The target is a Fur family ferric uptake regulator from Leptolyngbya.

Target sequence: MRSKAMATQTRQTRGQVKVLEVLRQSQQPISAQTLFAELRQRDQPLGLATIYRALEALKREGLVQSRVTPQGEALYTVVADDHRHFMTCLRCGTSTPLETCPFETLEQQWRQSQTFQLYYHTLELFGICWLCQNNS

Starting minibinder sequence: NKHGIRYEVEYRKISPDLGDLTVRFYDEDGTILAEVELGLKPDSLEVVRRIAEQIAETGIEYLEELLDQ

Every structure and effect described here is predicted, and none rests on a measurement.

## Step 1: E35K

If you try E35K in the binder, what outcome would you anticipate? Predicted binding improves. Position 35, on the binder's third strand, pairs backbone to backbone with target E124. Lysine keeps that pairing and adds a salt bridge, so replacing a like charge with an opposite one probably explains the gain. This variant becomes the template, the design that receives further mutations.

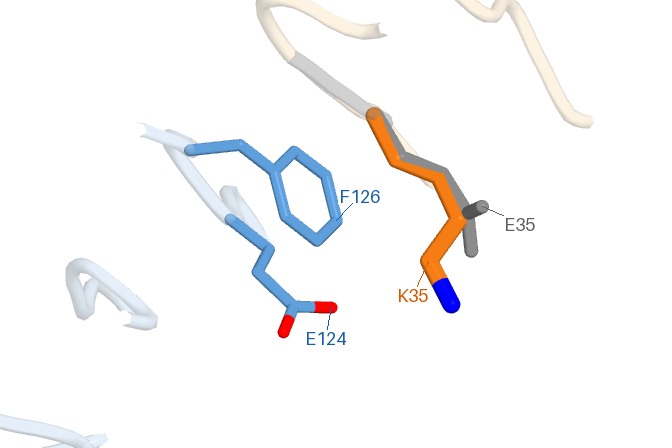
E35K near target E124 and F126, with the old side chain gray, the new one orange and target residues blue. Here and below, any dashes link polar atoms that lie close in one sampled model; the discussion ignores those that don't recur across predictions.

## Step 2: D17E

What does D17E do to predicted binding? It leaves it about the same. This binder loop residue keeps its hydrogen bond involving the backbone with target Y119, and the longer glutamate also reaches target R60. The extra contact brings no clear benefit, so the template keeps D17.

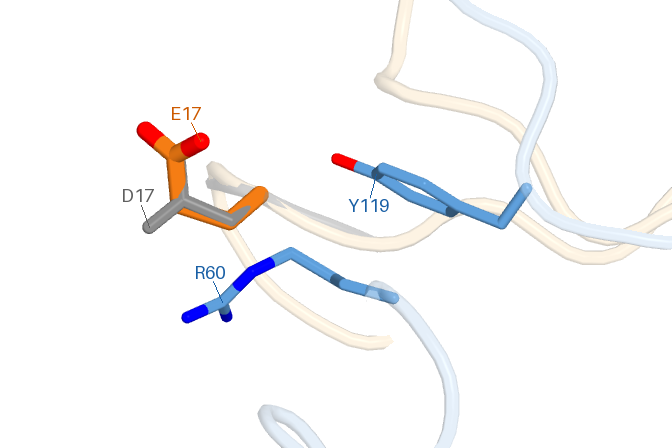
D17E with target R60 and Y119.

## Step 3: L18Q/E37P/L38M/Q54Y

Does L18Q/E37P/L38M/Q54Y make the binder bind better? No, it is predicted to bind worse. On the binder's second strand, Q18 loses leucine's contact with target R60. On its helix, Y54 gives up target L106 and the hydrogen bond to target W110. Binder P37 and M38 retain the old contacts, though proline generally suits strands poorly. No single cause is isolated, and the template stays.

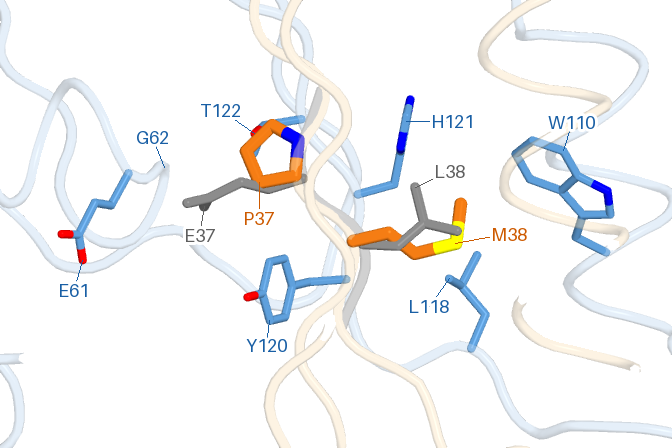
L38M and E37P with target W110, L118, H121 and T122.

## Step 4: T22I/E37Q

Is the T22I/E37Q variant predicted to bind more strongly? No, it appears comparable. Binder Q37 keeps its strand pairing with target T122 and adds a hydrogen bond to the backbone of target S66. Position 22, on the binder's second strand, makes no lasting contact before or after. Neither mutation is kept.

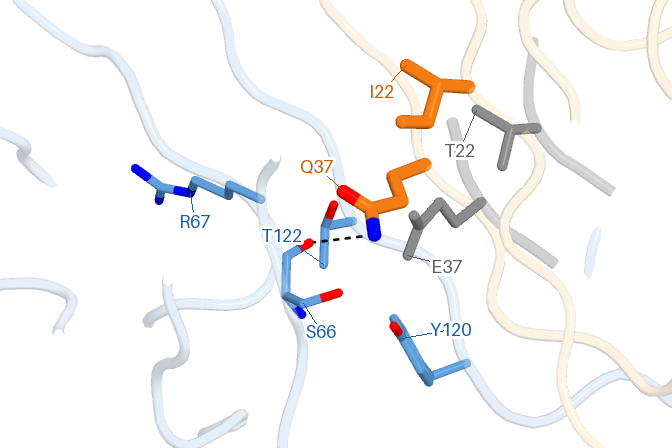
E37Q and T22I with target S66, R67, Y120 and T122.

## Step 5: R12W/T31Y/L38Q/K41W

What would you expect from R12W/T31Y/L38Q/K41W? A decline in predicted binding. Binder L38 rests against target W110, L118 and H121. Glutamine keeps only W110 of these, despite a new backbone bond to target Y120, and may be too polar for this patch. Binder W41 stops packing against target Q117, Y31 has no stable partner, and W12 gains target V68. The template is unchanged.

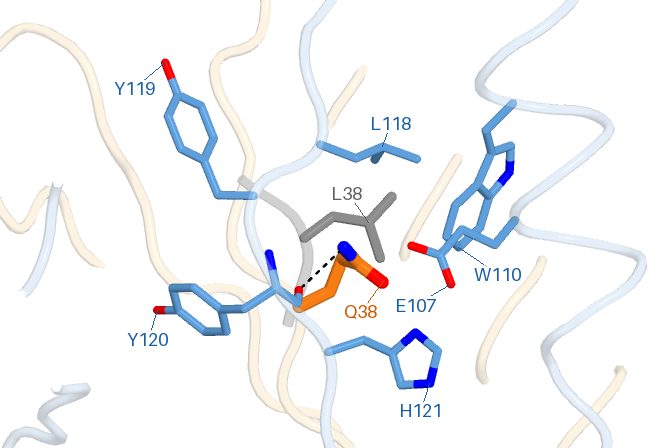
L38Q with target W110, L118, Y120 and H121.

## Step 6: L38Y/L40K/K41R/Q54N

How does L38Y/L40K/K41R/Q54N affect modelled binding? It impairs it. Binder Y38 actually adds contacts, with target E107 and F116. However, K40 puts a charged side chain against that same phenylalanine, R41 loses its packing against target Q117, and the shorter N54 no longer reaches target W110. These changes may outweigh the additions, and the set is dropped.

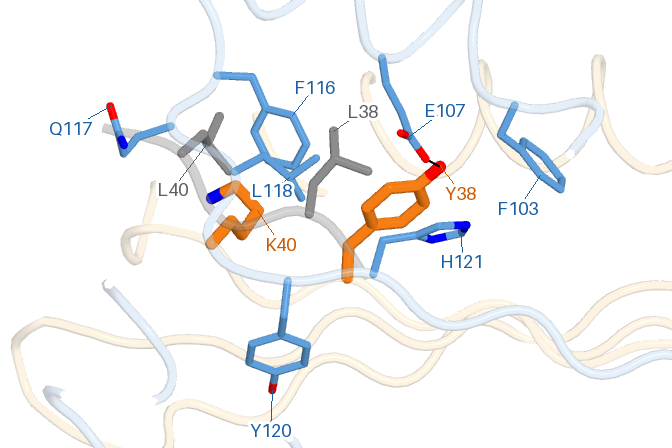
L38Y and L40K with target E107, F116, L118 and H121.

## Step 7: D17Y/K35I/E37Q/G39A

Does D17Y/K35I/E37Q/G39A help the binder hold the target? Yes, predicted binding goes up. Binder I35 trades the salt bridge for hydrophobic contact with target P70 and F126. Binder A39 adds a methyl group against target Y119 and Y120, Y17 reaches target R60, and Q37 preserves its strand pairing. Added packing plausibly helps, though no mutation can be credited alone. All four enter the template.

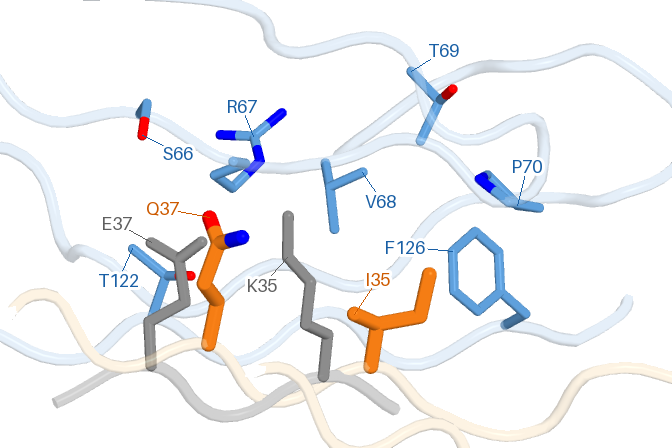
K35I and E37Q with target S66, P70, T122 and F126.

## Step 8: L18G/I35M/L38V/K41H

Is the L18G/I35M/L38V/K41H variant expected to bind more tightly? No, it appears weaker. Glycine at binder position 18 removes the packing against target E56, K59 and Y119, while the smaller V38 reaches only target W110. Binder M35 swaps target P70 for V68, and H41 shifts its packing from target Q117 to Y119. Shrinking both leucines is a likely cost, and the template stands.

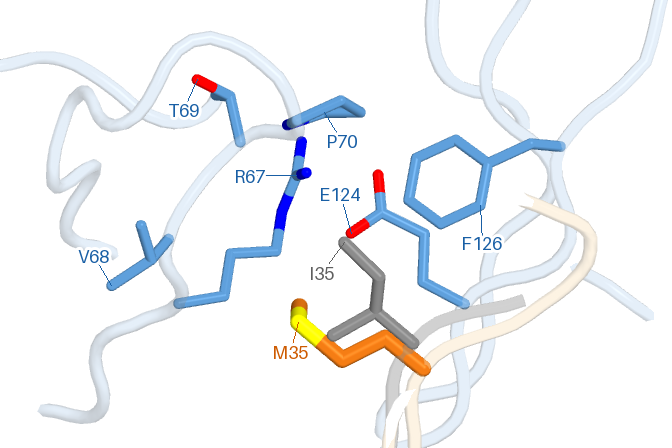
I35M with target V68, P70, E124 and F126.

## Step 9: L18Q/I32E/L33Y/R50K

If you make L18Q/I32E/L33Y/R50K, what happens? Predicted binding declines. Binder Q18 loses target E56, and loop residue E32 loses target P70 while placing a charge beside target F126. Both replace hydrophobic side chains with polar ones, which may explain the result. Binder Y33 preserves the backbone pairing with F126, and helix position 50 stays out of contact. Nothing is carried forward.

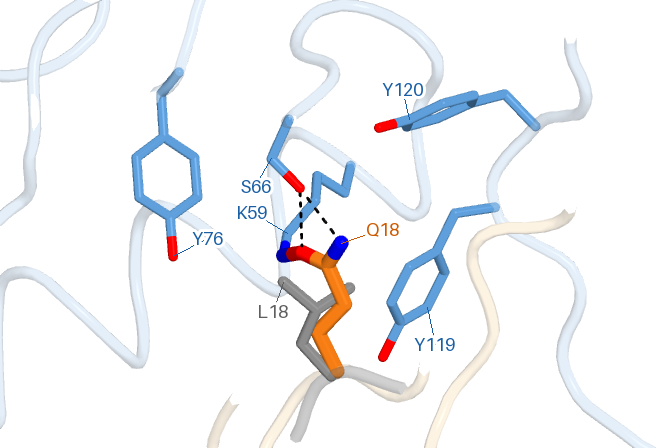
L18Q with target K59, Y119 and Y120.

## Step 10: L33V/Q37R/L40T/K41Y

What does L33V/Q37R/L40T/K41Y do to computed binding? It weakens it. Binder R37 touches target V68 but brings a positive charge near target K59, and the salt bridge between K59 and binder D20 disappears. Repulsion may contribute. Binder V33, T40 and Y41 keep their partners, although threonine offers target F116 less hydrophobic surface. The template remains as it is.

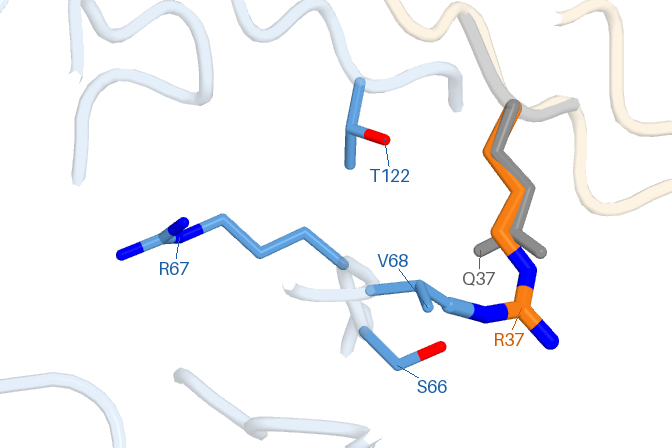
Q37R with target S66, R67, V68 and T122.

## Step 11: T22V/I35K/Q37L/E57D

Does T22V/I35K/Q37L/E57D improve binding? No, the prediction stays about the same. Binder K35 recovers the salt bridge with target E124 and surrenders the packing against target P70 and F126, suggesting that either chemistry can serve here. Binder L37 maintains the strand pairing, while V22 and helix residue D57 make no persistent contact. The template is retained.

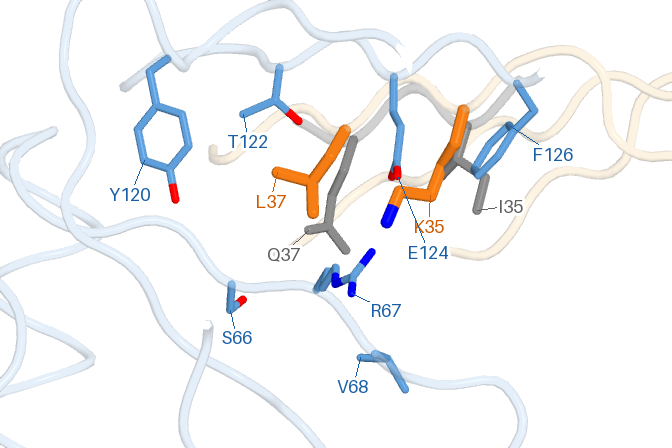
I35K and Q37L with target T122, E124 and F126.

## Step 12: T31V/I51L

Is the T31V/I51L variant predicted to bind more strongly? No, the two designs appear comparable. On the binder's helix, leucine covers target W110 and F116 just as isoleucine does. Binder loop position 31 only grazes target L90 with either residue. These conservative swaps are not adopted.

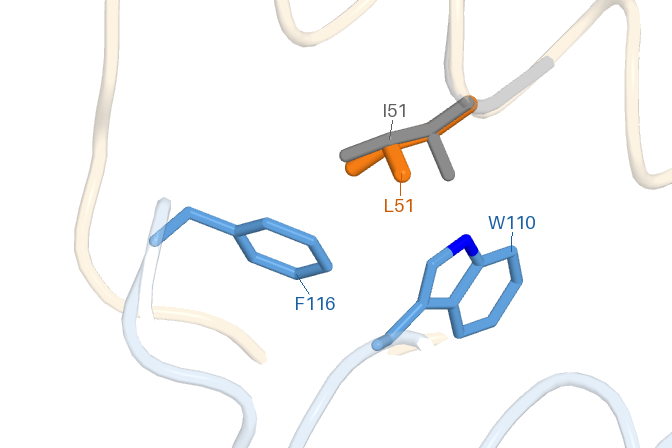
I51L with target W110 and F116.

## Step 13: Y17E/T22I/I51L/E57D

What outcome would you anticipate for Y17E/T22I/I51L/E57D? An improvement in predicted binding. Binder I22 now settles against target V68, as does the unchanged R12, which also bonds to the backbone of target G72. Binder E17 and L51 keep the old contacts, and D57 has none. Each new residue has appeared in a neutral step, so the benefit may depend on the combination. This becomes the template.

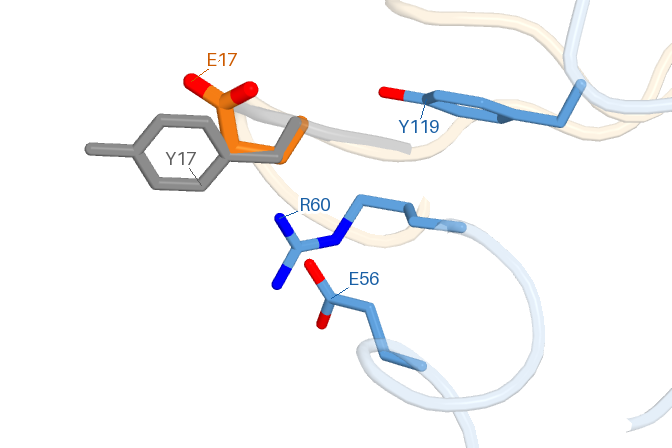
Y17E with target E56, R60 and Y119.

## Step 14: R12L/S15D/L40G/L51F

How does R12L/S15D/L40G/L51F change predicted binding? It impairs it. Binder L12 loses target V68 and G72, and G40 has no side chain to cover target F116. Binder D15 gains a salt bridge with target R60, but replaces a hydrogen bond to target E56 with a nearby like charge. Binder F51 keeps both aromatic partners. Several losses could contribute, and the template stays.

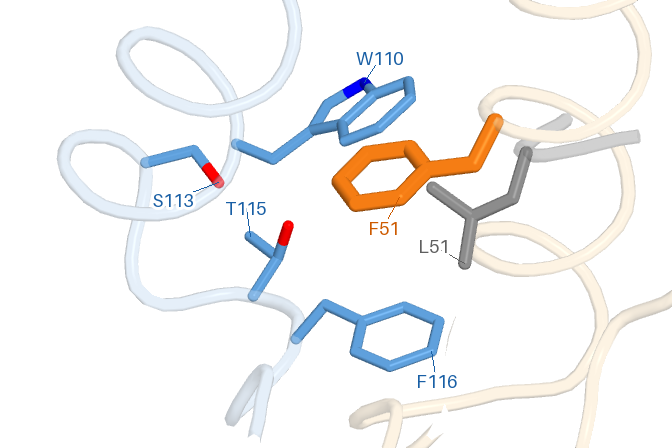
L51F with target W110 and F116.

## Step 15: I14E/L45M

Does I14E/L45M make the binder bind better? Yes, modelled binding rises. On the binder's first strand, I14 has no steady partner, whereas glutamate forms a salt bridge with target K59. Helix position 45 stays clear of the target either way. The new charge pair is the likelier explanation, though it is not tested alone. Both mutations join the template.

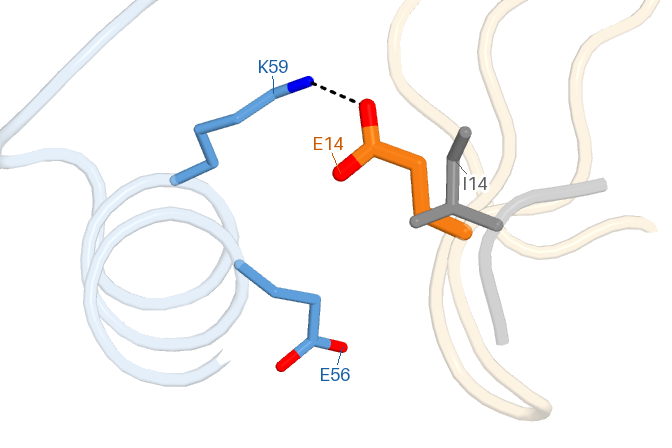
I14E with target E56 and K59.

## Step 16: R12E/E14N/I35V/L38T

Is the R12E/E14N/I35V/L38T variant predicted to bind more strongly? No, it appears far weaker. Binder E12 loses target V68 and G72, N14 loses the salt bridge to target K59, and V35 no longer reaches target T69 or P70. Binder T38 only brushes the patch around target W110. Weakening so many separate sites probably explains the large drop, and the variant is discarded.

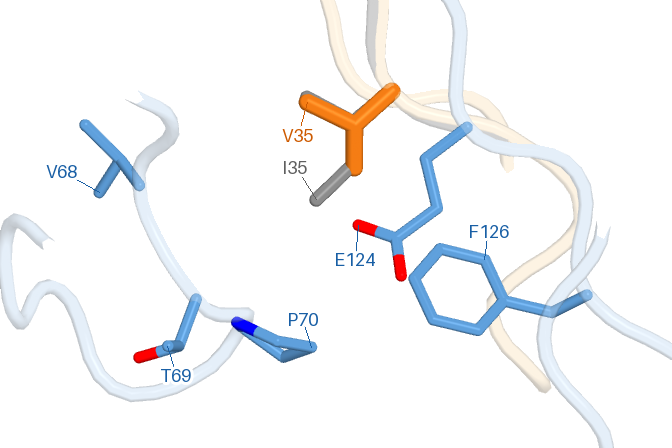
I35V with target T69, P70, E124 and F126.

## The final design

The best design is the template from step 15, carrying I14E/D17E/T22I/E35I/E37Q/G39A/L45M/I51L/E57D. It is predicted to bind far better than the starting binder, with a confidently modelled interface.

Final sequence: NKHGIRYEVEYRKESPELGDLIVRFYDEDGTILAIVQLALKPDSMEVVRRLAEQIADTGIEYLEELLDQ

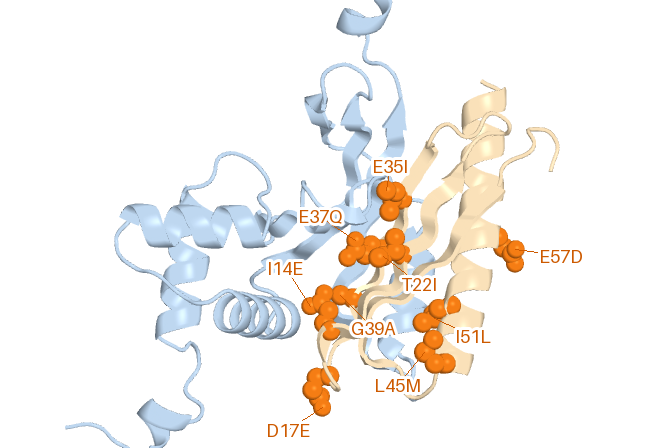
The final complex, with the target pale blue, the binder pale orange and side chains that differ from the start as orange spheres.

## What the target wants

The predictions favor a binder strand, positions 33 to 41, paired along target Q117 to F126. Hydrophobic side chains flank this pairing: binder L38, L40, L51 and I55 cover the surface around target F103, W110 and F116, while A39 fits against target Y119 and Y120. Binder I32 meets target P70 and F126, and position 35 takes either isoleucine for packing or lysine for target E124.

On the binder's other strands, the models favor L18 against target K59 and Y119, acidic residues at 14 and 20 for K59, and R12 and I22 against target V68.

They argue against glutamate at binder position 35, a positive charge at 37, and small or polar residues at 18, 38 and 40. Every variant replacing binder L18, L38, L40 or K41 is predicted to bind worse, though always with other mutations present, so keeping these residues is prudent rather than proven necessary.